The target was a type II 3-dehydroquinate dehydratase from Lachnospiraceae, or possibly one domain of it. The site addressed by the binder, an antibody Fv, lay mainly on helices and strands, where acidic and basic side chains mixed with hydrophobic patches. All structures and binding outcomes described here were predicted by computation, and none was measured in an assay.

Target sequence: MSKFLMLHGYGHDMMGKNPNGKHGSTTMEMLDDMLLKKAKELNVEVESFQNNDTKVVSDRIFSASAEFDGILFNPASWMDNGQDLCEALDKCTIPVLEIHLGNFNKKDTVTNVIAPHVTGILSGFGEQVYPLGLEVLNTYLKNR

Starting Fv: VH: QVQLQQSGPELVKPGASVKISCKASGYSFLFYAISWVKQRPGEGPEWIGRIEPYEGITSSTGKFKDKATLTADKSSNTAYIHLSSLTSEDSAVYFCARDSYTRSFAYWGQGTTLTVSS VL: DIQMTQSPASLSASVGEAVTITCRLSENVGKKLAWYQQKQGKSPQLLVYRASFLAEGVPSRFSGSGSGTQFSLKINSLQPEDFGTYYCQHYKGDTRTFGGGTKLEIK

Co-folded model of the target and the binder:
């Protein structure tokens, strides 16, 4: 049975707790529930992790290859400034799918420092990038 | 496979201290908490506290704050509970469990029987 | 300091019957509630996590439901191996509390 890590990004522990937030009342816990439901449908496991310290997150990414078959990663603002994570991502021996709810390429200027260091990117489909991303990773592993 | 192997049974006298170990294998020890649970004969499980091995952060109930000290040794992937000033009320089986925010206590140690007898 | 009230405290039922065990909490824990089965002399075994997800290897005759402050565990078509003691447990944040337990005896 394949095992996946959902790696939540910077500030996602506070997602949905700001009434004026871009994604309304959607919380990290709600996204985790969507993932758990999809994992059951796919007959796979998913475990989530969140920490705002890049040192802790780097160590988690580095250790993940021994425990998981793939990583879903929503870097949040680390897309702009997450250079400290890149070495761990480069050393990661399992696929990493970067996910984003919105299409950040619609902005005037976009830098994604994470993108060169991941297996692929899924963006622009709202909350559905989470269950869809899990399916993408599962399909990728089955066809390799 | 995830395994939590606890140290063997302890027979001690009142007033003594004891240290019970929980050696983890089959997963990344630093990134899951270890919880400790006390269970007296005929009673339900009672949560003592948990330790997050990465930074050594602990949480516990007030009842056990002065009774139990939780530590973790990153180099040996081992968590410990130190019980002090033992009385007959401390006689119980003590379990460790891997504590995950997603799945709670999916993996348990086999238990360690502590007998405090004069 | 979340208070947990589990009911009933004990229950007898026949093989093939269905039973329901409830757990009430003094605070809203969202869906951070687990259910365990414990056989005499053994470690507890996880049955349900996040209120409604079955742990690996748990038969589909078990089901969990609820959120917030009220939760239920249902066992359909009881089997002889289902007797034992059942516990609810919250795991919201960094604290954990177990319910008082339900002893299930098979007639």
């Amino acid at each position: 049975m394949s095992k996946f890590l959902m790696l939540h990004g910077y500030g996602h522990d506070m997602m949905g707790k700001n009434p004026n937030g871009k994604h309304g009342s959607t919380t990290m816990e709600m996204l985790d529930d969507m993932l758990l439901k999809k994992a059951k449908e796919l007959n796979v496991e998913v475990e989530s992790f969140q920490n705002n310290d890049t040192k802790v997150v780097s160590d988690r990414i580095f250790s993940a290859s021994a425990e998981f078959d793939g990583i879903l990663f929503n870097p949040a603002s680390w897309m702009d400034n997450g250079q400290d994570l890149c070495e761990a991502l480069d050393k990661c021996t399992i696929p990493v799918l970067e996910i984003h709810l919105g299409n950040f390429n619609k902005k005037d200027t976009v830098t994604n420092v994470i993108a060169p260091h991941v297996t692929g990117i899924l963006s622009g489909f709202g909350e559905q990038v989470y269950p869809l991303g899990l399916e993408v990773l599962n399909t990728y592993l089955k066809n390799r | 496979q995830v395994q939590l192997q606890q140290s063997g049974p302890e027979l001690v006298k009142p007033g003594a201290s004891v240290k019970i170990s929980c050696k983890a294998s089959g997963y990344s020890f630093l990134f899951y908490a270890i919880s400790w649970v006390k269970q007296r004969p005929g009673e339900g499980p009672e949560w003592i506290g948990r330790i997050e091995p990465y930074e050594g952060i602990t949480s516990s109930t007030g009842k056990f704050k002065d009774k139990a000290t939780l530590t973790a040794d990153k180099s040996s992937n081992t968590a410990y509970i130190h019980l002090s000033s033992l009385t007959s009320e401390d006689s119980a089986v003590y379990f460790c469990a891997r504590d995950s925010y997603t799945r709670s206590f999916a993996y348990w140690g086999q238990g360690t029987t502590l007998t405090v007898s004069s | 300091d979340i208070q947990m009230t589990q009911s009933p405290a004990s229950l007898s039922a026949s093989v093939g019957e269905a039973v329901t065990i409830t757990c009430r909490l003094s605070e809203n824990v969202g869906k951070k509630l687990a259910w365990y089965q414990q056989k005499q002399g053994k470690s507890p075994q996880l049955l349900v996590y996040r209120a409604s997800f079955l742990a690996e290897g748990v038969p589909s005759r078990f089901s969990g439901s609820g959120s917030g402050t009220q939760f239920s565990l249902k066992i359909n078509s009881l089997q002889p191996e289902d007797f034992g003691t059942y516990y609810c447990q919250h795991y919201k944040g960094d604290t954990r509390t177990f319910g008082g337990g339900t002893k299930l005896e098979i007639k």

Residues were numbered sequentially along each chain, not by an antibody scheme. Each variant was made from and compared with the template, meaning the best design up to that point.

## Light-chain R50T

The R50T swap in CDR-L2 left predicted affinity about level, and it was not kept. The arginine had formed a salt bridge with target Asp33 and rested against target Leu36. Threonine retained only the leucine contact, while light-chain Lys32 newly met target Glu29, which may have helped offset the loss.

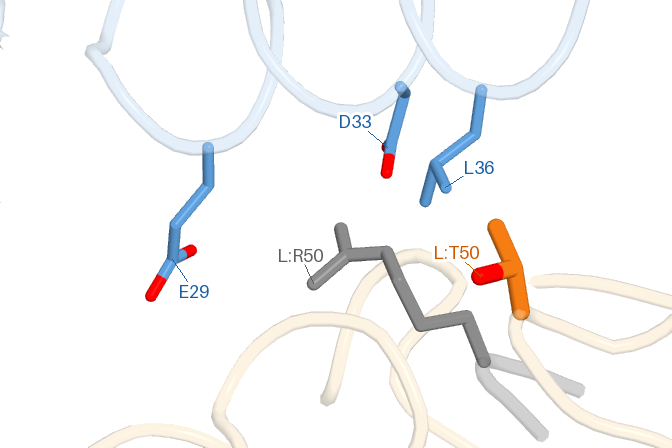
Light-chain R50T is shown with the old side chain in gray, the new one in orange, and target Glu29, Asp33 and Leu36 in blue. In every panel, a dashed line is a polar contact in that particular model; the description keeps to bonds found in a majority of the models.

## Heavy-chain F31W

Computed binding went down sharply with F31W in CDR-H1. The phenylalanine had nestled against target Phe49, Asp59 and Arg60, whereas the tryptophan variant could not be placed reliably. The double ring may have been too large for that space.

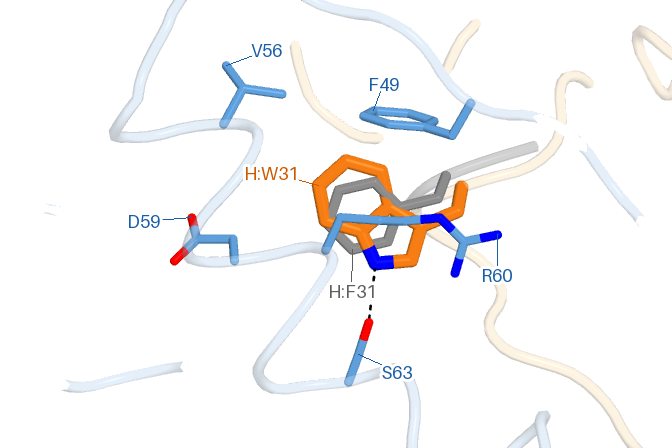
Heavy-chain F31W is shown with target Phe49, Val56, Asp59, Arg60 and Ser63.

## Heavy-chain S100E

The variant carrying S100E in CDR-H3 ranked far worse. Serine had hydrogen-bonded to target Glu47, and with glutamate no dependable binding geometry emerged. A longer, negatively charged side chain probably crowded and repelled that carboxylate.

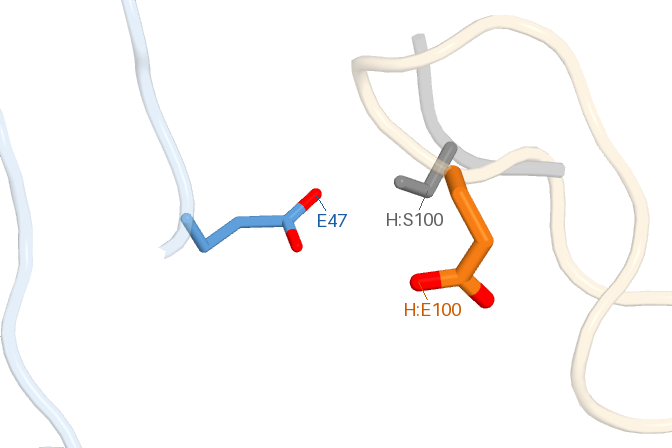
Heavy-chain S100E is overlaid on the template's pose beside target Glu47.

## Heavy-chain F31Y

Predicted affinity fell steeply with F31Y. Phenylalanine's fit against target Phe49, Asp59 and Arg60 gave way to an uncertain complex. Tyrosine adds only a hydroxyl, which suggested little tolerance here for extra length or polarity.

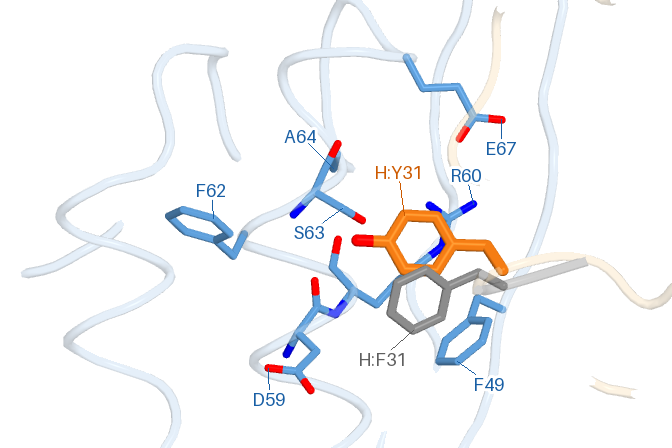
Heavy-chain F31Y is overlaid on the template's pose among target residues including Phe49, Asp59, Arg60 and Ser63.

## Heavy-chain Y32R

With Y32R in CDR-H1, the design ranked worse. Tyrosine had lain against target Glu47 and Glu67 and hydrogen-bonded to target Arg60 and Glu67. Arginine formed salt bridges with those glutamates but brought a positive charge close to target Arg60. Target Glu47 also lost its hydrogen bond to heavy-chain Ser100 and its salt bridge to heavy-chain Arg103, so the new pairings apparently came at the expense of existing ones.

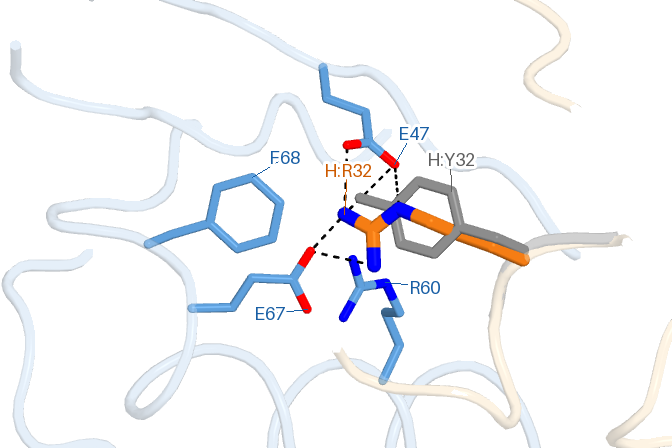
Heavy-chain Y32R is shown with target Glu47, Arg60, Glu67 and Phe68.

## Light-chain F53N

The F53N swap in CDR-L2 sent computed binding far down. The phenyl ring had covered target Leu36 and Lys37, and the asparagine variant had no well-defined placement. A small polar amide was probably a poor substitute for that nonpolar surface.

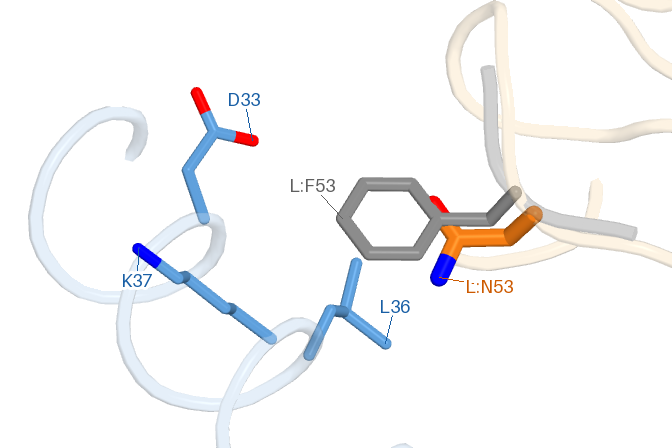
Light-chain F53N is shown with target Asp33, Leu36 and Lys37.

## Heavy-chain R103H

Predicted affinity rose with R103H in CDR-H3, and this variant became the template. Arginine had made a salt bridge with target Glu47 and a hydrogen bond to the backbone of target Val46. Histidine instead hydrogen-bonded to Glu47, and neighbouring heavy-chain Thr102 gained a hydrogen bond to the backbone of target Ser48. The more compact side chain may have let the loop settle better along the target strand.

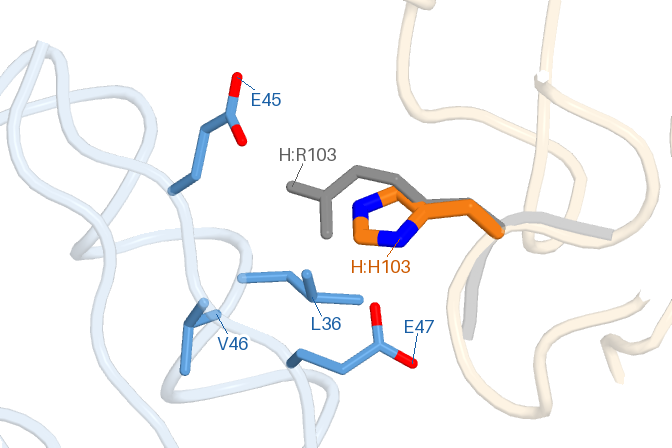
Heavy-chain R103H is shown with target Leu36, Glu45, Val46 and Glu47.

## Heavy-chain T102L

Adding T102L in CDR-H3 gave a variant that ranked better, and the swap joined R103H in the template. Threonine had touched target Leu36 and hydrogen-bonded to target Glu47 and the Ser48 backbone. Leucine gave up those bonds but lay across target Asp32, Leu36 and Glu47. Broader packing plausibly outweighed both that loss and a new like-charge approach between heavy-chain Arg98 and target Lys3.

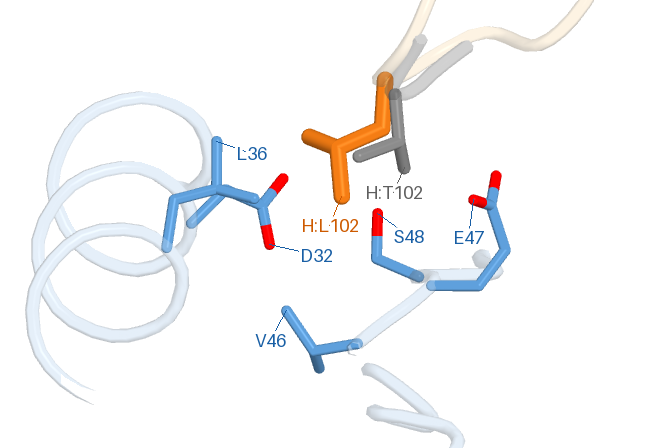
Heavy-chain T102L is shown with target Asp32, Leu36, Val46, Glu47 and Ser48.

## Heavy-chain F31H

A large fall in predicted affinity followed F31H. In this template, phenylalanine contacted target Phe49, Asp59, Arg60 and Ser63, while histidine yielded no trustworthy arrangement. Bulk alone could not explain losses with histidine, tyrosine and tryptophan alike, so the site seemed to prefer the shape and wholly nonpolar character of a phenyl ring.

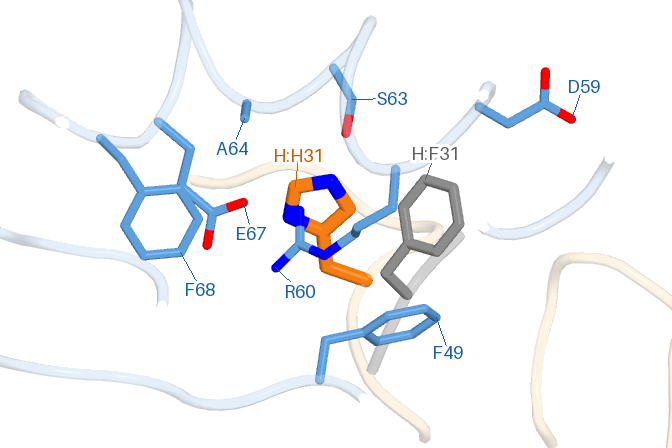
Heavy-chain F31H is overlaid on the template's pose among target residues including Phe49, Asp59, Arg60 and Ser63.

## Heavy-chain Y32T

Computed binding went down with Y32T. Threonine made no lasting target contact, forfeiting tyrosine's packing and its hydrogen bonds to target Arg60 and Glu67. It was probably too short to reach them. Heavy-chain Tyr101 also lost a hydrogen bond to target Asp32.

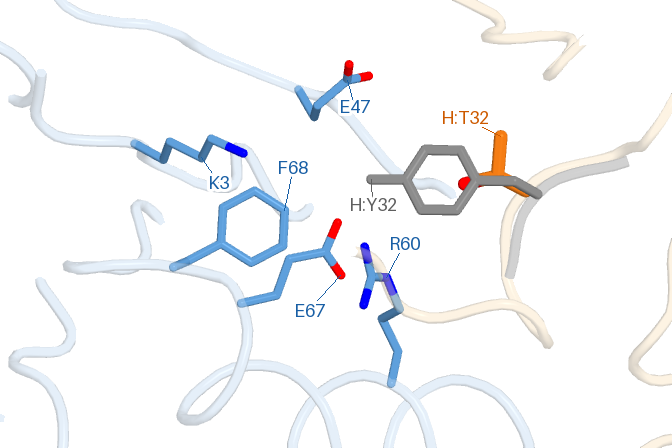
Heavy-chain Y32T is shown with target Lys3, Glu47, Arg60, Glu67 and Phe68.

## Heavy-chain Y32G

The Y32G variant ranked worse than the template. Removing the side chain erased its contacts with target Glu47, Arg60 and Glu67, and gains elsewhere, including a salt bridge from heavy-chain Arg98 to target Glu67, did not compensate. Together, the swaps at this position suggested that tyrosine supplied a useful combination of reach, packing and uncharged hydrogen bonding.

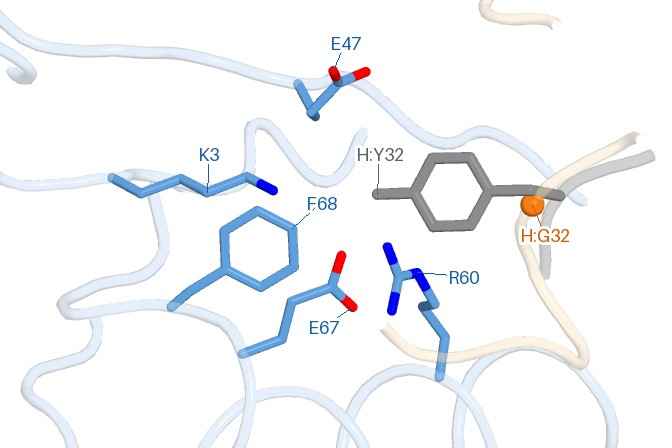
Heavy-chain Y32G is shown with target Lys3, Glu47, Arg60, Glu67 and Phe68.

## Light-chain R50W

With R50W, predicted affinity fell a long way. The template's arginine paired with target Glu29 and Asp33 and leaned on target Leu36, whereas the tryptophan variant's position on the target was unresolved. Because threonine had been tolerated in the starting design, the rigid bulk of tryptophan was a likelier cause than the missing charge.

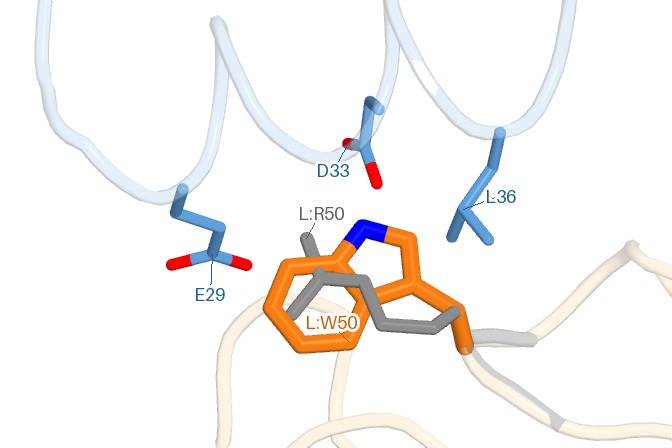
Light-chain R50W is overlaid on the template's pose beside target Glu29, Asp33 and Leu36.

## Heavy-chain Y54V

The Y54V swap in CDR-H2 ranked far worse. Tyrosine had sat against target Val56 and Asp59 and hydrogen-bonded to the latter, but valine reached only Val56. Losing Asp59 probably contributed, and a new hydrogen bond from heavy-chain Glu55 to target Asn51 did not make up the difference.

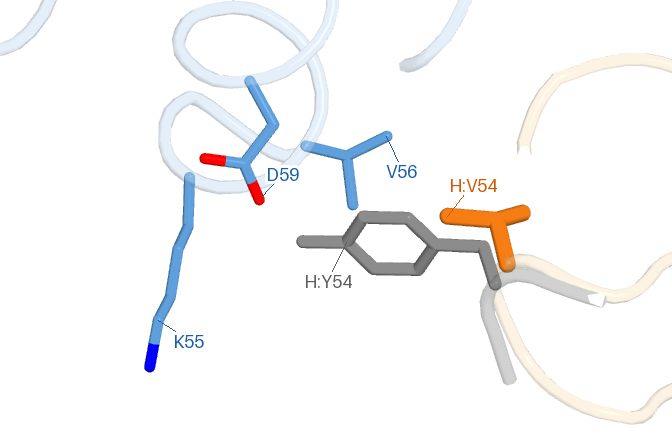
Heavy-chain Y54V is shown with target Lys55, Val56 and Asp59.

## Light-chain Y49R

Computed binding was essentially unchanged by the framework swap Y49R, so the template kept tyrosine. The ring had rested on target Leu36, which arginine only grazed. Heavy-chain His103 shifted its hydrogen bond from target Glu47 to the backbone of target Val46. New packing, of heavy-chain Leu102 against target Val46 and light-chain Phe53 against target Asp33, may have balanced the loss.

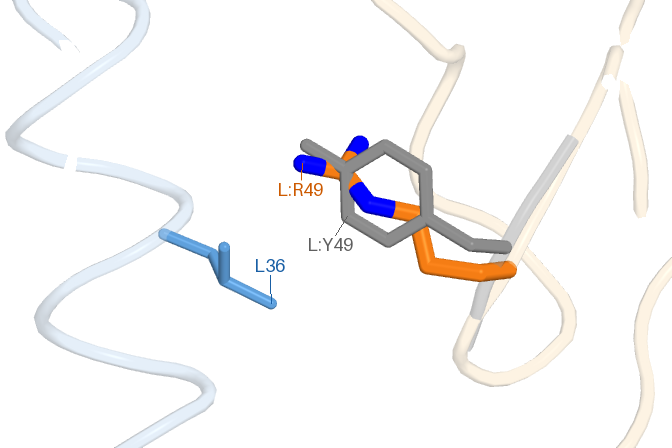
Light-chain Y49R is shown with target Leu36.

## Light-chain K32W

Computed binding went up with K32W in CDR-L1, and the swap was kept. Lysine had made no persistent target contact, whereas tryptophan both lay against target Glu29 and hydrogen-bonded to it. Heavy-chain Tyr101 meanwhile traded its hydrogen bond to target Asp32 for contact with target Met28. The indole, offering a broad face and an NH donor, probably helped by extending the interface.

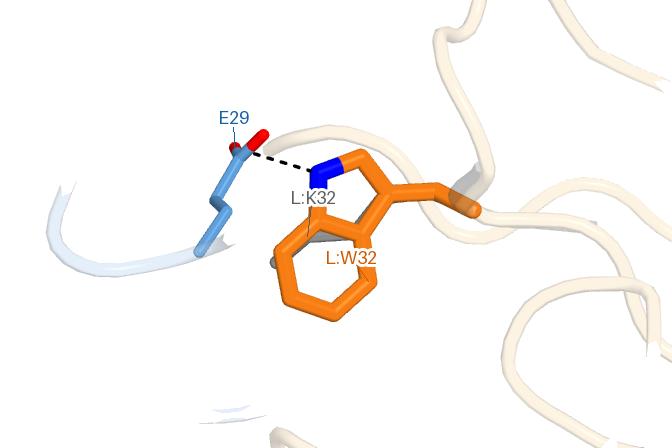
Light-chain K32W is shown with target Glu29.

## Final design

The best design combined heavy-chain T102L and R103H with light-chain K32W. It ranked far better than the starting Fv, and its interface was predicted with confidence.

Final Fv: VH: QVQLQQSGPELVKPGASVKISCKASGYSFLFYAISWVKQRPGEGPEWIGRIEPYEGITSSTGKFKDKATLTADKSSNTAYIHLSSLTSEDSAVYFCARDSYLHSFAYWGQGTTLTVSS VL: DIQMTQSPASLSASVGEAVTITCRLSENVGKWLAWYQQKQGKSPQLLVYRASFLAEGVPSRFSGSGSGTQFSLKINSLQPEDFGTYYCQHYKGDTRTFGGGTKLEIK

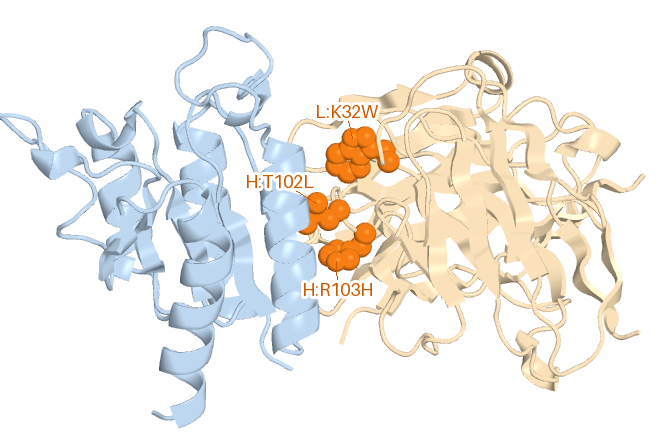
The whole final complex is shown with the target in pale blue, the binder in pale orange, and side chains that differ from the start as orange spheres.

## What the predictions favored

On the heavy chain, the predictions favored specific aromatic anchors: Phe31 against target Phe49, Asp59 and Arg60, Tyr32 bonded to target Arg60 and Glu67, and Tyr54 reaching target Val56 and Asp59. In CDR-H3 they preferred hydrophobic Leu102 beside target Leu36, compact hydrogen-bonding His103 at target Glu47, and serine over glutamate at position 100.

On the light chain, they favored nonpolar Phe53 over target Leu36 and Lys37, and Trp32, a large ring with a hydrogen-bond donor, at target Glu29. Light-chain positions 49 and 50 were more permissive, accepting arginine and threonine respectively.

The changes to avoid were other rings at heavy-chain position 31, smaller residues in place of the aromatic anchors, an acid facing target Glu47, a positive charge beside target Arg60, and tryptophan at light-chain position 50. Despite the many charges at this site, predicted affinity appeared to depend more on well-fitted packing and hydrogen bonds than on salt bridges.